# Reshaping a minibinder against a bacterial GIY-YIG domain-containing protein

An arginine projected from a loop of the target, a bacterial GIY-YIG domain-containing protein, into a site lined with other basic residues, tyrosines and threonines. Facing it were two helices and the connecting loop of a 75-residue minibinder. All structures and binding effects described here were computed, not measured.

Target sequence: MYDIKKLAKKEAELKASFHDYFVDFFGSFDYTDISTKKVRVVDVDSHEDVTKLIYGTGLYVIFNDYQSDKNPCSLSVDGLKAIYRGHGTRVKKRVESHLFNSTYNKNKERTNYTVCMKLNGQNGIDIDEEPFRNYRWKVITHSMSGSSKTMREQAEQGFDSVYSRPLGSNA

Starting binder: MNYDAPVTEENYDEIDKELMDYAEEVFGDKSEEENEDLYDYLEGRHTALHKEYAEQGKTAKDLIKALKALVESVQ

Computed backbone of the complex, before any changes:
């Protein structure tokens, strides 16, 4: 029997189960003692450091000590606060677009690529330039190979439920 | 990676990287936003074909060939 109402209910139940999983995951995950290769921690000083991130599908969290005093997010790692979380199928490229925006756009042979992360009034930044190069930057990536967009969106919602949405992700 | 190895859970990430690298080469420098649905489509197709090929005992080389043909077919 063709029944869209029944299917919509099943979809909602599936989304809720993904959300509950990620709430449990983030609620118990210890960022100070990471033993899995599926989670990478990268201190980012220059564009070359982007090569150390996971390439493919996952969730990423960007941390710094710039403008953290009004950030509602409770996640801190090594004295840095989470200022952005996102997801994608090419995490390395996504992070590059946020933190090395000029280099990213130059290499794409395109004009005016606008990224979602907004910091200090700018959509996309260059952390190797003033004022950002005076601060520490860290990126933590969670590999989610084979995940759907729906699953990664529920991972973001789970993150937000545990830690509160980072200031930069409100754009 | 070992292209003659059978498709398993252990080589999903390596095969996925081959797929996404090829997709980037074929699709060029389109924005992440313009390509987002396309890359998510390819990830879903990889997951389905990966399971199918693992059940059939096929190799990473066979799957990569099929995935690259898929990339070419959707441009």
């Amino acid at each position: 029997m063709y029944d869209i109402k029944k299917l919509a209910k099943k979809e909602a139940e599936l989304k809720a189960s993904f959300h509950d999983y990620f709430v449990d995951f983030f609620g118990s995950f210890d960022y100070t003692d990471i033993s899995t290769k599926k989670v990478r921690v990268v201190d980012v000083d220059s564009h070359e450091d982007v090569t150390k991130l996971i390439y493919g599908t996952g969730l990423y969290v960007i941390f710094n000590d710039y403008q953290s005093d009004k950030n509602p997010c409770s996640l801190s790692v090594d004295g840095l606060k989470a200022i952005y979380r996102g997801h994608g199928t090419r995490v390395k490229k996504r992070v590059e677009s946020h933190l090395f925006n000029s280099t990213y756009n130059k290499n794409k042979e395109r004009t005016n690529y606008t990224v979602c992360m907004k910091l200090n009034g700018q959509n996309g930044i260059d952390i190797d330039e003033e004022p950002f190069r005076n601060y520490r930057w860290k990126v933590i990536t969670h590999s989610m190979s084979g995940s759907s967009k729906t699953m990664r969106e529920q991972a973001e919602q789970g993150f937000d439920s545990v830690y509160s949405r980072p200031l930069g992700s409100n754009a | 990676m070992n292209y003659d190895a059978p498709v398993t859970e252990e080589n999903y990430d390596e095969i996925d990287k081959e797929l996404m690298d090829y997709a980037e080469e074929v699709f060029g420098d389109k924005s992440e936003e313009e390509n987002e649905d396309l890359y998510d489509y390819l990830e879903g197709r990889h997951t389905a074909l990966h399971k199918e090929y693992a059940e059939q005992g096929k190799t990473a080389k066979d799957l990569i060939k099929a995935l690259k043909a898929l990339v070419e077919s959707v441009q």

Each mutant was compared with the parent, the best design up to that point. Changed residues always belonged to the binder.

## Glu36Tyr

Glu36, in helix 2, formed a salt bridge with target Lys149. With tyrosine there, the mutant ranked worse. No reliable pose emerged, but losing the charge pair was a plausible cause.

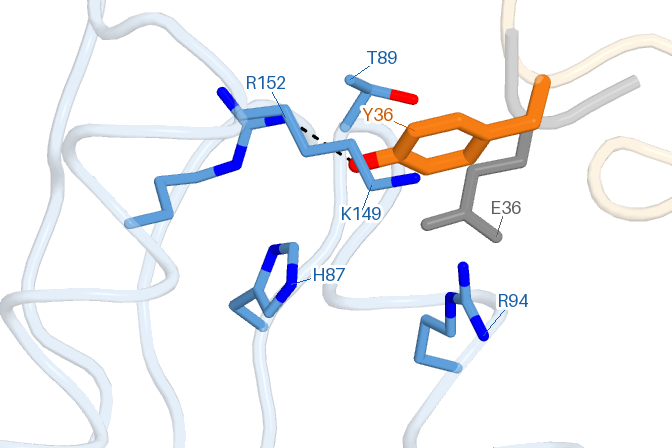
Glu36Tyr near target Lys149 and Arg152, with the old side chain gray, the new one orange and target residues blue. Here and below, any dashes link polar atoms that lie close in one sampled model; only those that persist from model to model count as bonds in the text.

## Asp13Gln + Glu36Gln

Glutamines replaced Asp13 in helix 1, hydrogen-bonded to target Ser145, and Glu36, paired with target Lys149. Predicted binding was far worse, and the pose was uncertain. Removing negative charge probably suited this basic site poorly, though neither change was tested alone.

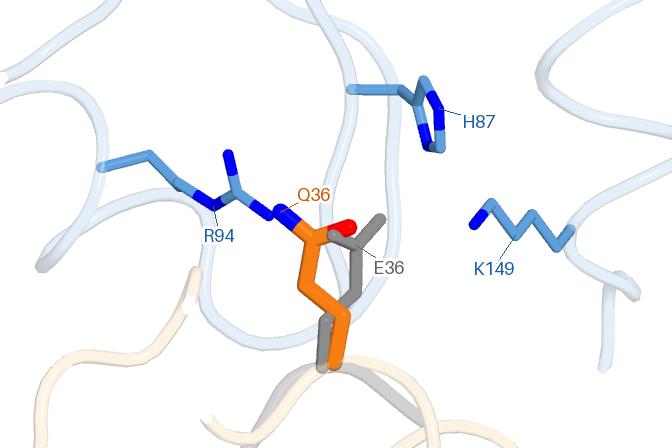
Glu36Gln near target Arg94 and Lys149, laid onto the parent's pose.

## Glu33His + Glu43Leu

In helix 2, Glu33 grazed target Tyr113, while Glu43 hydrogen-bonded to target Thr57 and the Gly146 backbone. This mutant ranked about the same and was not kept. His33 hydrogen-bonded to target Arg94 and packed against Tyr113, while Leu43 made only glancing contacts. Lost salt bridges to target Lys108 and Lys149 may have offset any gain.

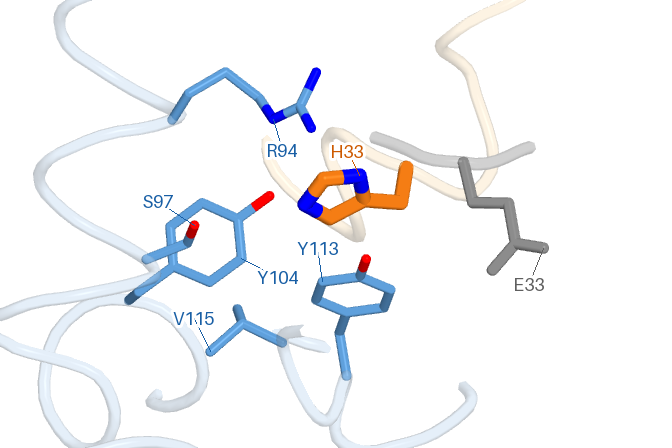
Glu33His beside target Arg94 and Tyr113.

## Ser31Arg

The binder's loop residue Ser31 rested against target Tyr113. Arginine left predicted binding essentially unchanged, so the parent stayed. It found no lasting partner, and salt bridges to target Lys108 and Lys149 disappeared. The contacts did not explain this tolerance.

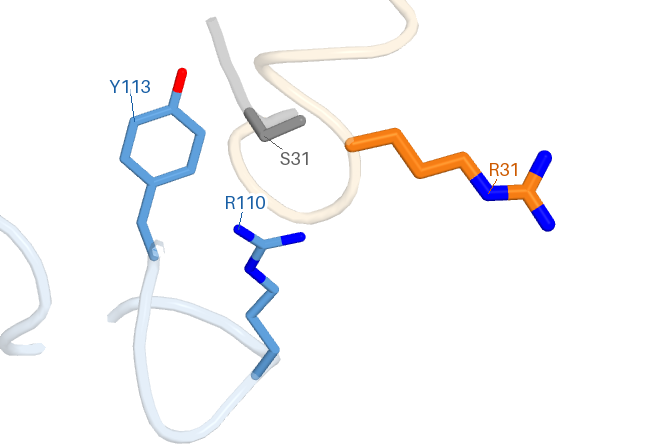
Ser31Arg near target Arg110 and Tyr113.

## Glu32Asp + Tyr39His

Glu32 and Tyr39, both in helix 2, lay against target Arg90. Changing them together ranked worse and left the binder's placement unclear. The smaller side chains may have reached the arginine less well.

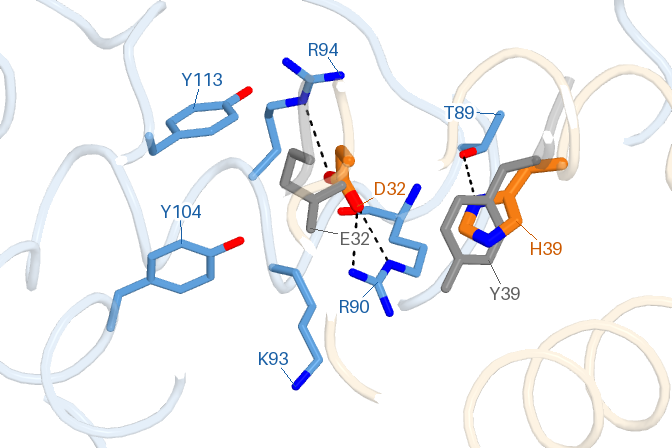
Glu32Asp + Tyr39His around target Thr89, Arg90 and Arg94.

## Asp40Glu

Asp40, in helix 2, made a salt bridge with target Arg152. The glutamate mutant was predicted to bind better and became the parent. Glu40 kept the bridge and also packed against target Thr89 and Lys149. Its extra methylene apparently added reach and contact surface without sacrificing charge.

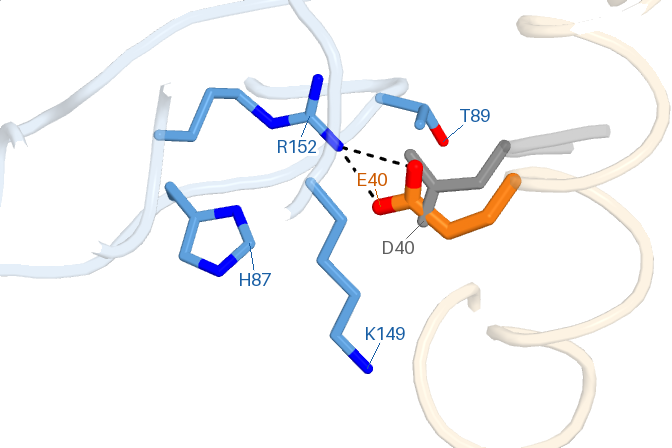
Asp40Glu among target Thr89, Lys149 and Arg152.

## Asn35Leu

Asn35, in helix 2, had no persistent contact with the target. Leucine ranked worse. It found no partner either, although binder Glu32 now met target Tyr113, so the interface offered no clear explanation.

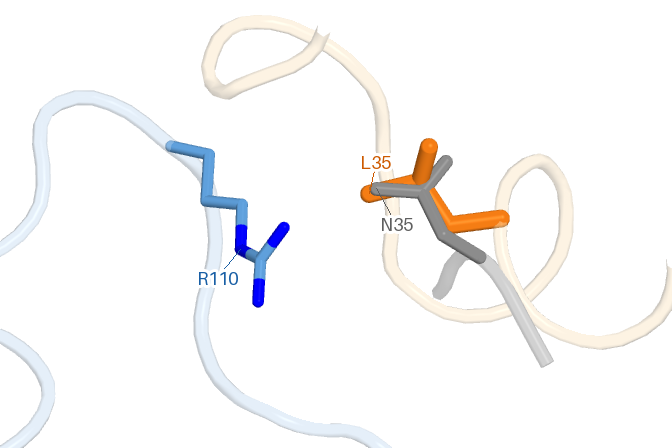
Asn35Leu with target Arg110.

## Ser31Phe

Ser31, still lying against target Tyr113, next became phenylalanine. The mutant ranked far worse and could not be placed reliably. Since the earlier parent had tolerated arginine, a rigid, nonpolar ring was a likelier problem than size alone.

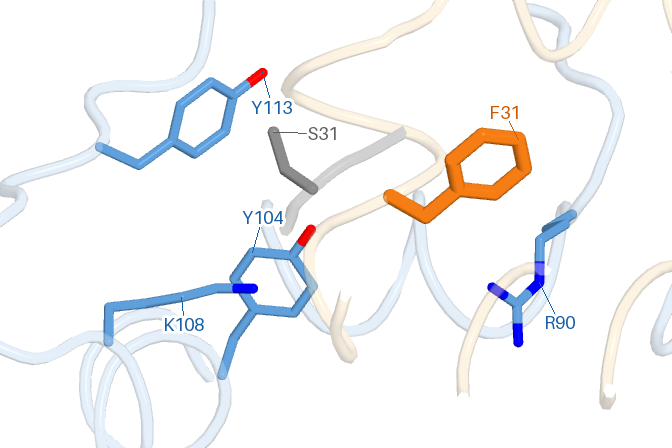
Ser31Phe near target Tyr104 and Tyr113, laid onto the parent's pose.

## Asp21Pro

From helix 1, Asp21 hydrogen-bonded to target Tyr55. Proline made predicted binding far worse, with no dependable pose. Lacking a backbone amide hydrogen, it probably disrupted the helix.

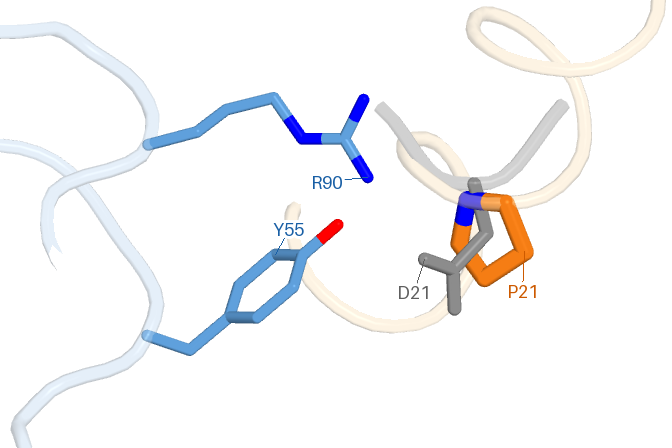
Asp21Pro near target Tyr55 and Arg90, overlaid on the parent's pose.

## Tyr12Ser

Tyr12, in helix 1, covered target Ser145 and Gly146. The serine mutant ranked worse. Ser12 only brushed Ser145, and binder Asp21 lost its bond to target Tyr55. New hydrogen bonds from binder Asp13 to target Ser143 and from binder Asp16 to target Thr57 apparently could not replace the ring's packing.

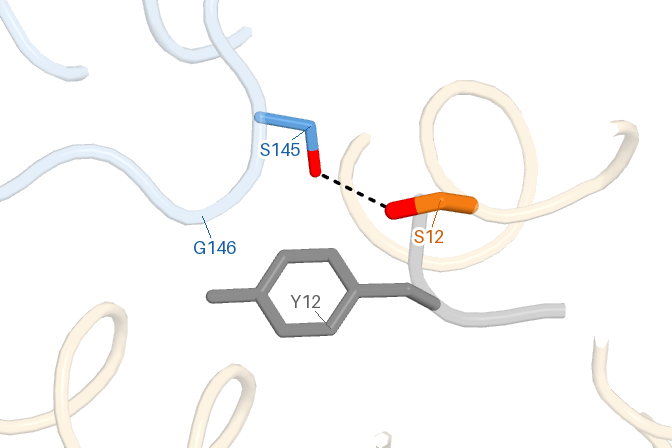
Tyr12Ser beside target Ser145 and Gly146.

## Glu24Asn

Glu24, in helix 1, formed salt bridges with target Arg90 and Lys93. With asparagine, the design was predicted to bind worse. Asn24 instead hydrogen-bonded to target Tyr55, which lost its contacts with binder Lys17 and Asp21. Despite contacts gained along helix 2, a short, neutral amide seemed a poor substitute for the carboxylate.

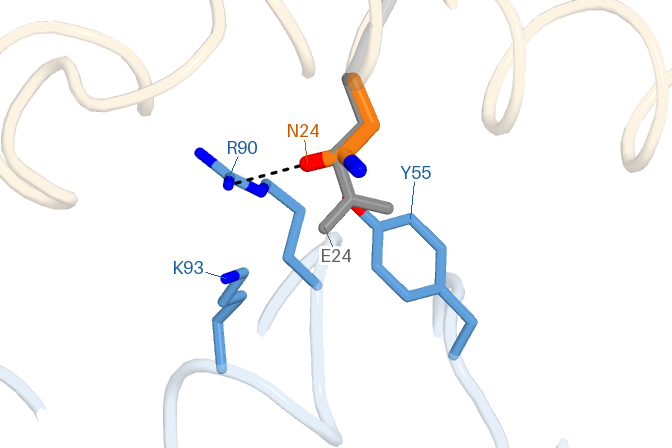
Glu24Asn near target Tyr55, Arg90 and Lys93, with the parent laid onto the new pose.

## Asp29Glu + Glu32Arg

Loop residue Asp29 skimmed target Asn107 and Lys108. Glu32 hydrogen-bonded to target Thr89 and the Arg90 backbone, and formed a salt bridge with Arg94. The double mutant ranked far worse, without a trustworthy pose. Charge reversal beside the target's arginines was the likelier culprit, though the changes were not separated.

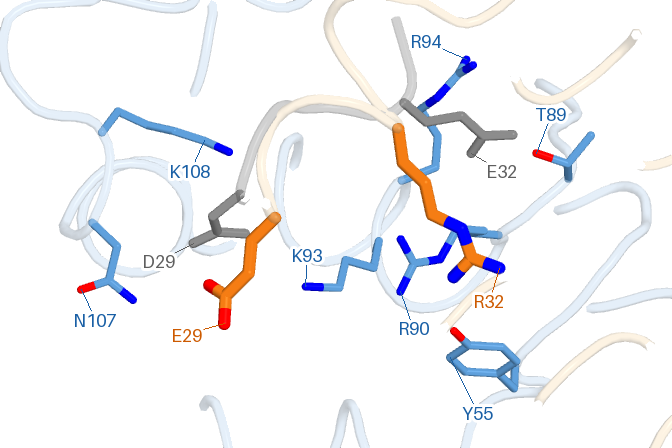
Asp29Glu + Glu32Arg near target Arg90, Arg94 and Lys108, laid onto the parent's pose.

## Asp21Glu + Glu33Ala

Asp21 hydrogen-bonded to target Tyr55, and in this parent Glu33 paired with target Arg94 and hydrogen-bonded to Tyr113. The ranking hardly moved, and the parent was retained. Glu21 packed against Tyr55, Ala33 scarcely reached Tyr113, and binder Glu32 gained contact with that ring. Neither original side chain appeared essential.

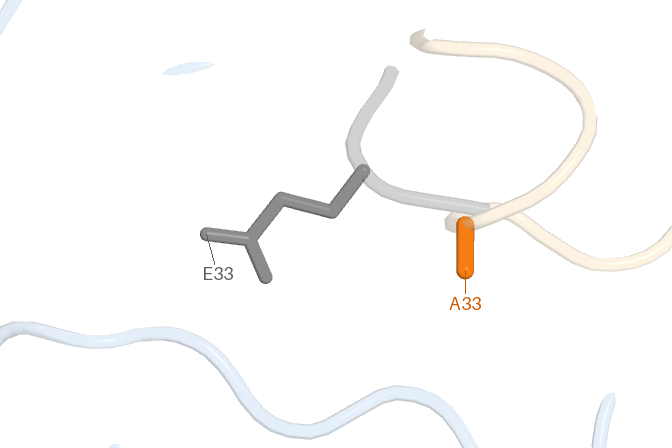
Glu33Ala, with the parent laid onto the new pose and no target residue close enough to draw.

## Tyr39Asp

Tyr39 leaned on target Arg90. Aspartate in its place ranked worse. Asp39 formed a salt bridge with Arg90 and hydrogen-bonded to target Thr89, but the pose shifted: binder Asp29 gained a bridge to Arg90 while binder Glu24 lost its own. The new charge pairs seemingly did not repay the lost ring and rearranged contacts.

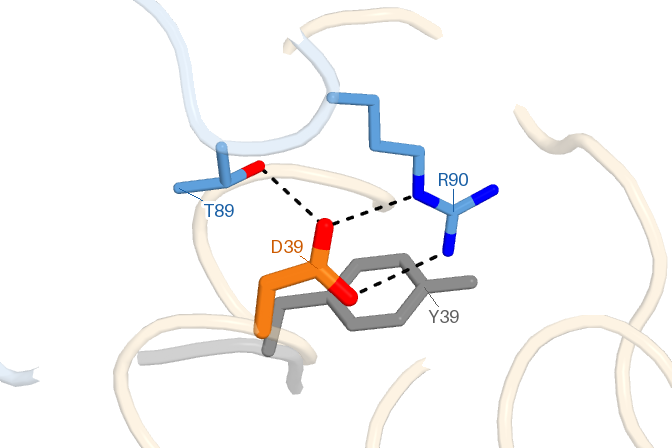
Tyr39Asp beside target Thr89 and Arg90, with the parent laid onto the new pose.

## Asp21Gly + Glu34Leu

Asp21 bonded to target Tyr55, whereas Glu34, in helix 2, had no stable partner in this parent. The mutant was predicted to bind far worse, and its pose was unresolved. Flexible glycine may have destabilized helix 1 where helix-friendly glutamate had been tolerated, although Leu34 could also have contributed.

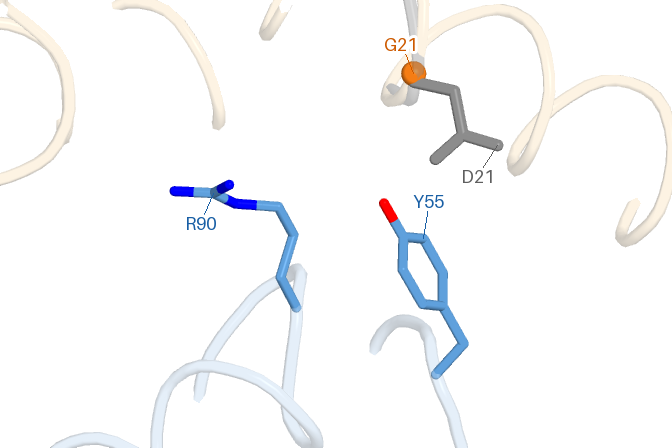
Asp21Gly near target Tyr55 and Arg90.

## Asp16Phe + Glu43Leu

Asp16, in helix 1, lightly touched target Thr57, and Glu43 now only grazed target Thr57 and Thr89. This mutant ranked far better and became the parent. Phe16 packed against target Tyr55 and Gly56, and Leu43 against Thr57, Thr89 and Gly146. Binder Tyr39 gained contact with target Thr89 and a hydrogen bond to Arg90, while binder Asp21 lost its bond to Tyr55.

Nonpolar side chains probably suited these uncharged target loops better than acids did. Leu43 had brought no net gain alongside His33 in an earlier parent, and neither change was tested alone, so the credit belonged to the pair.

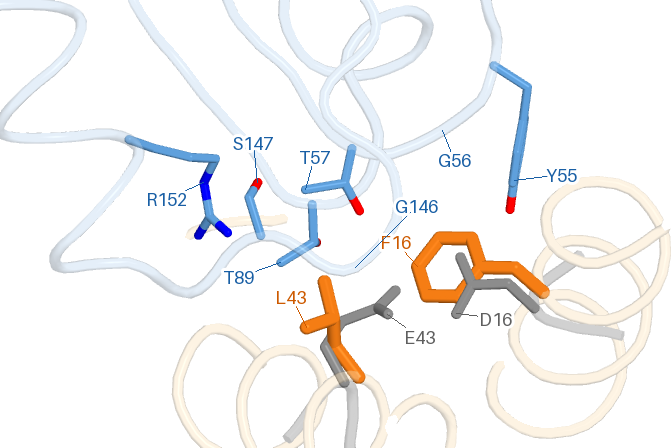
Asp16Phe + Glu43Leu beside target Tyr55, Gly56, Thr57, Thr89 and Gly146.

## Lys30Leu

Lys30, in the binder's loop, made faint contact with target Glu109 and Arg110. Leucine ranked far worse and yielded no convincing pose. Such light contacts did not explain so large an effect.

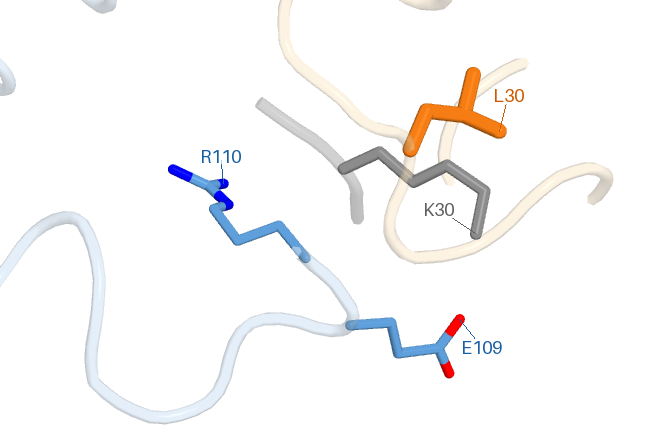
Lys30Leu near target Glu109 and Arg110, laid onto the parent's pose.

## Asp16Phe + Asp40Glu + Glu43Leu

The best design carried these three changes, ranked far better than the start and had a confidently predicted interface.

Final binder: MNYDAPVTEENYDEIFKELMDYAEEVFGDKSEEENEDLYEYLLGRHTALHKEYAEQGKTAKDLIKALKALVESVQ

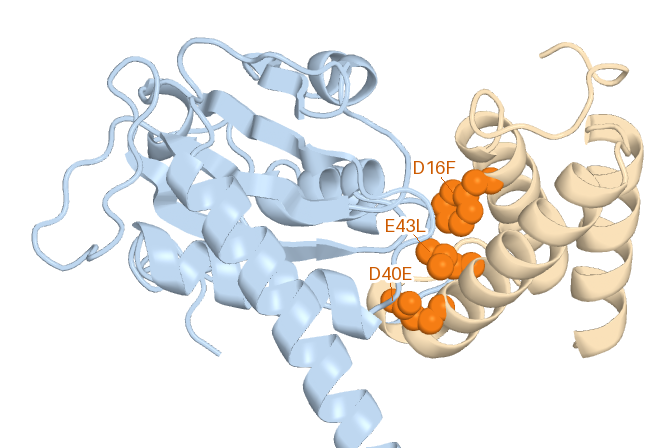
The final complex, with the target pale blue, the binder pale orange and the changed side chains as orange spheres.

## What this target wanted

The predictions favored acidic side chains facing the target's basic residues: binder Glu24 at Arg90 and Lys93, Glu32 at Arg90, Glu36 at Lys149, and glutamate rather than aspartate at position 40, opposite Arg152. Along the target's loops they favored aromatic or nonpolar packing: binder Tyr12 on Ser145 and Gly146, Tyr39 on Thr89 and Arg90, and Phe16 together with Leu43 around Tyr55 and Thr57.

They disfavored removing those acids or shrinking those tyrosines, even when new polar contacts formed. Designs with proline or glycine at binder position 21 also fared poorly, as did those with Leu30, Phe31 or Leu35, so added hydrophobicity was favored only where it had a modelled target surface to cover.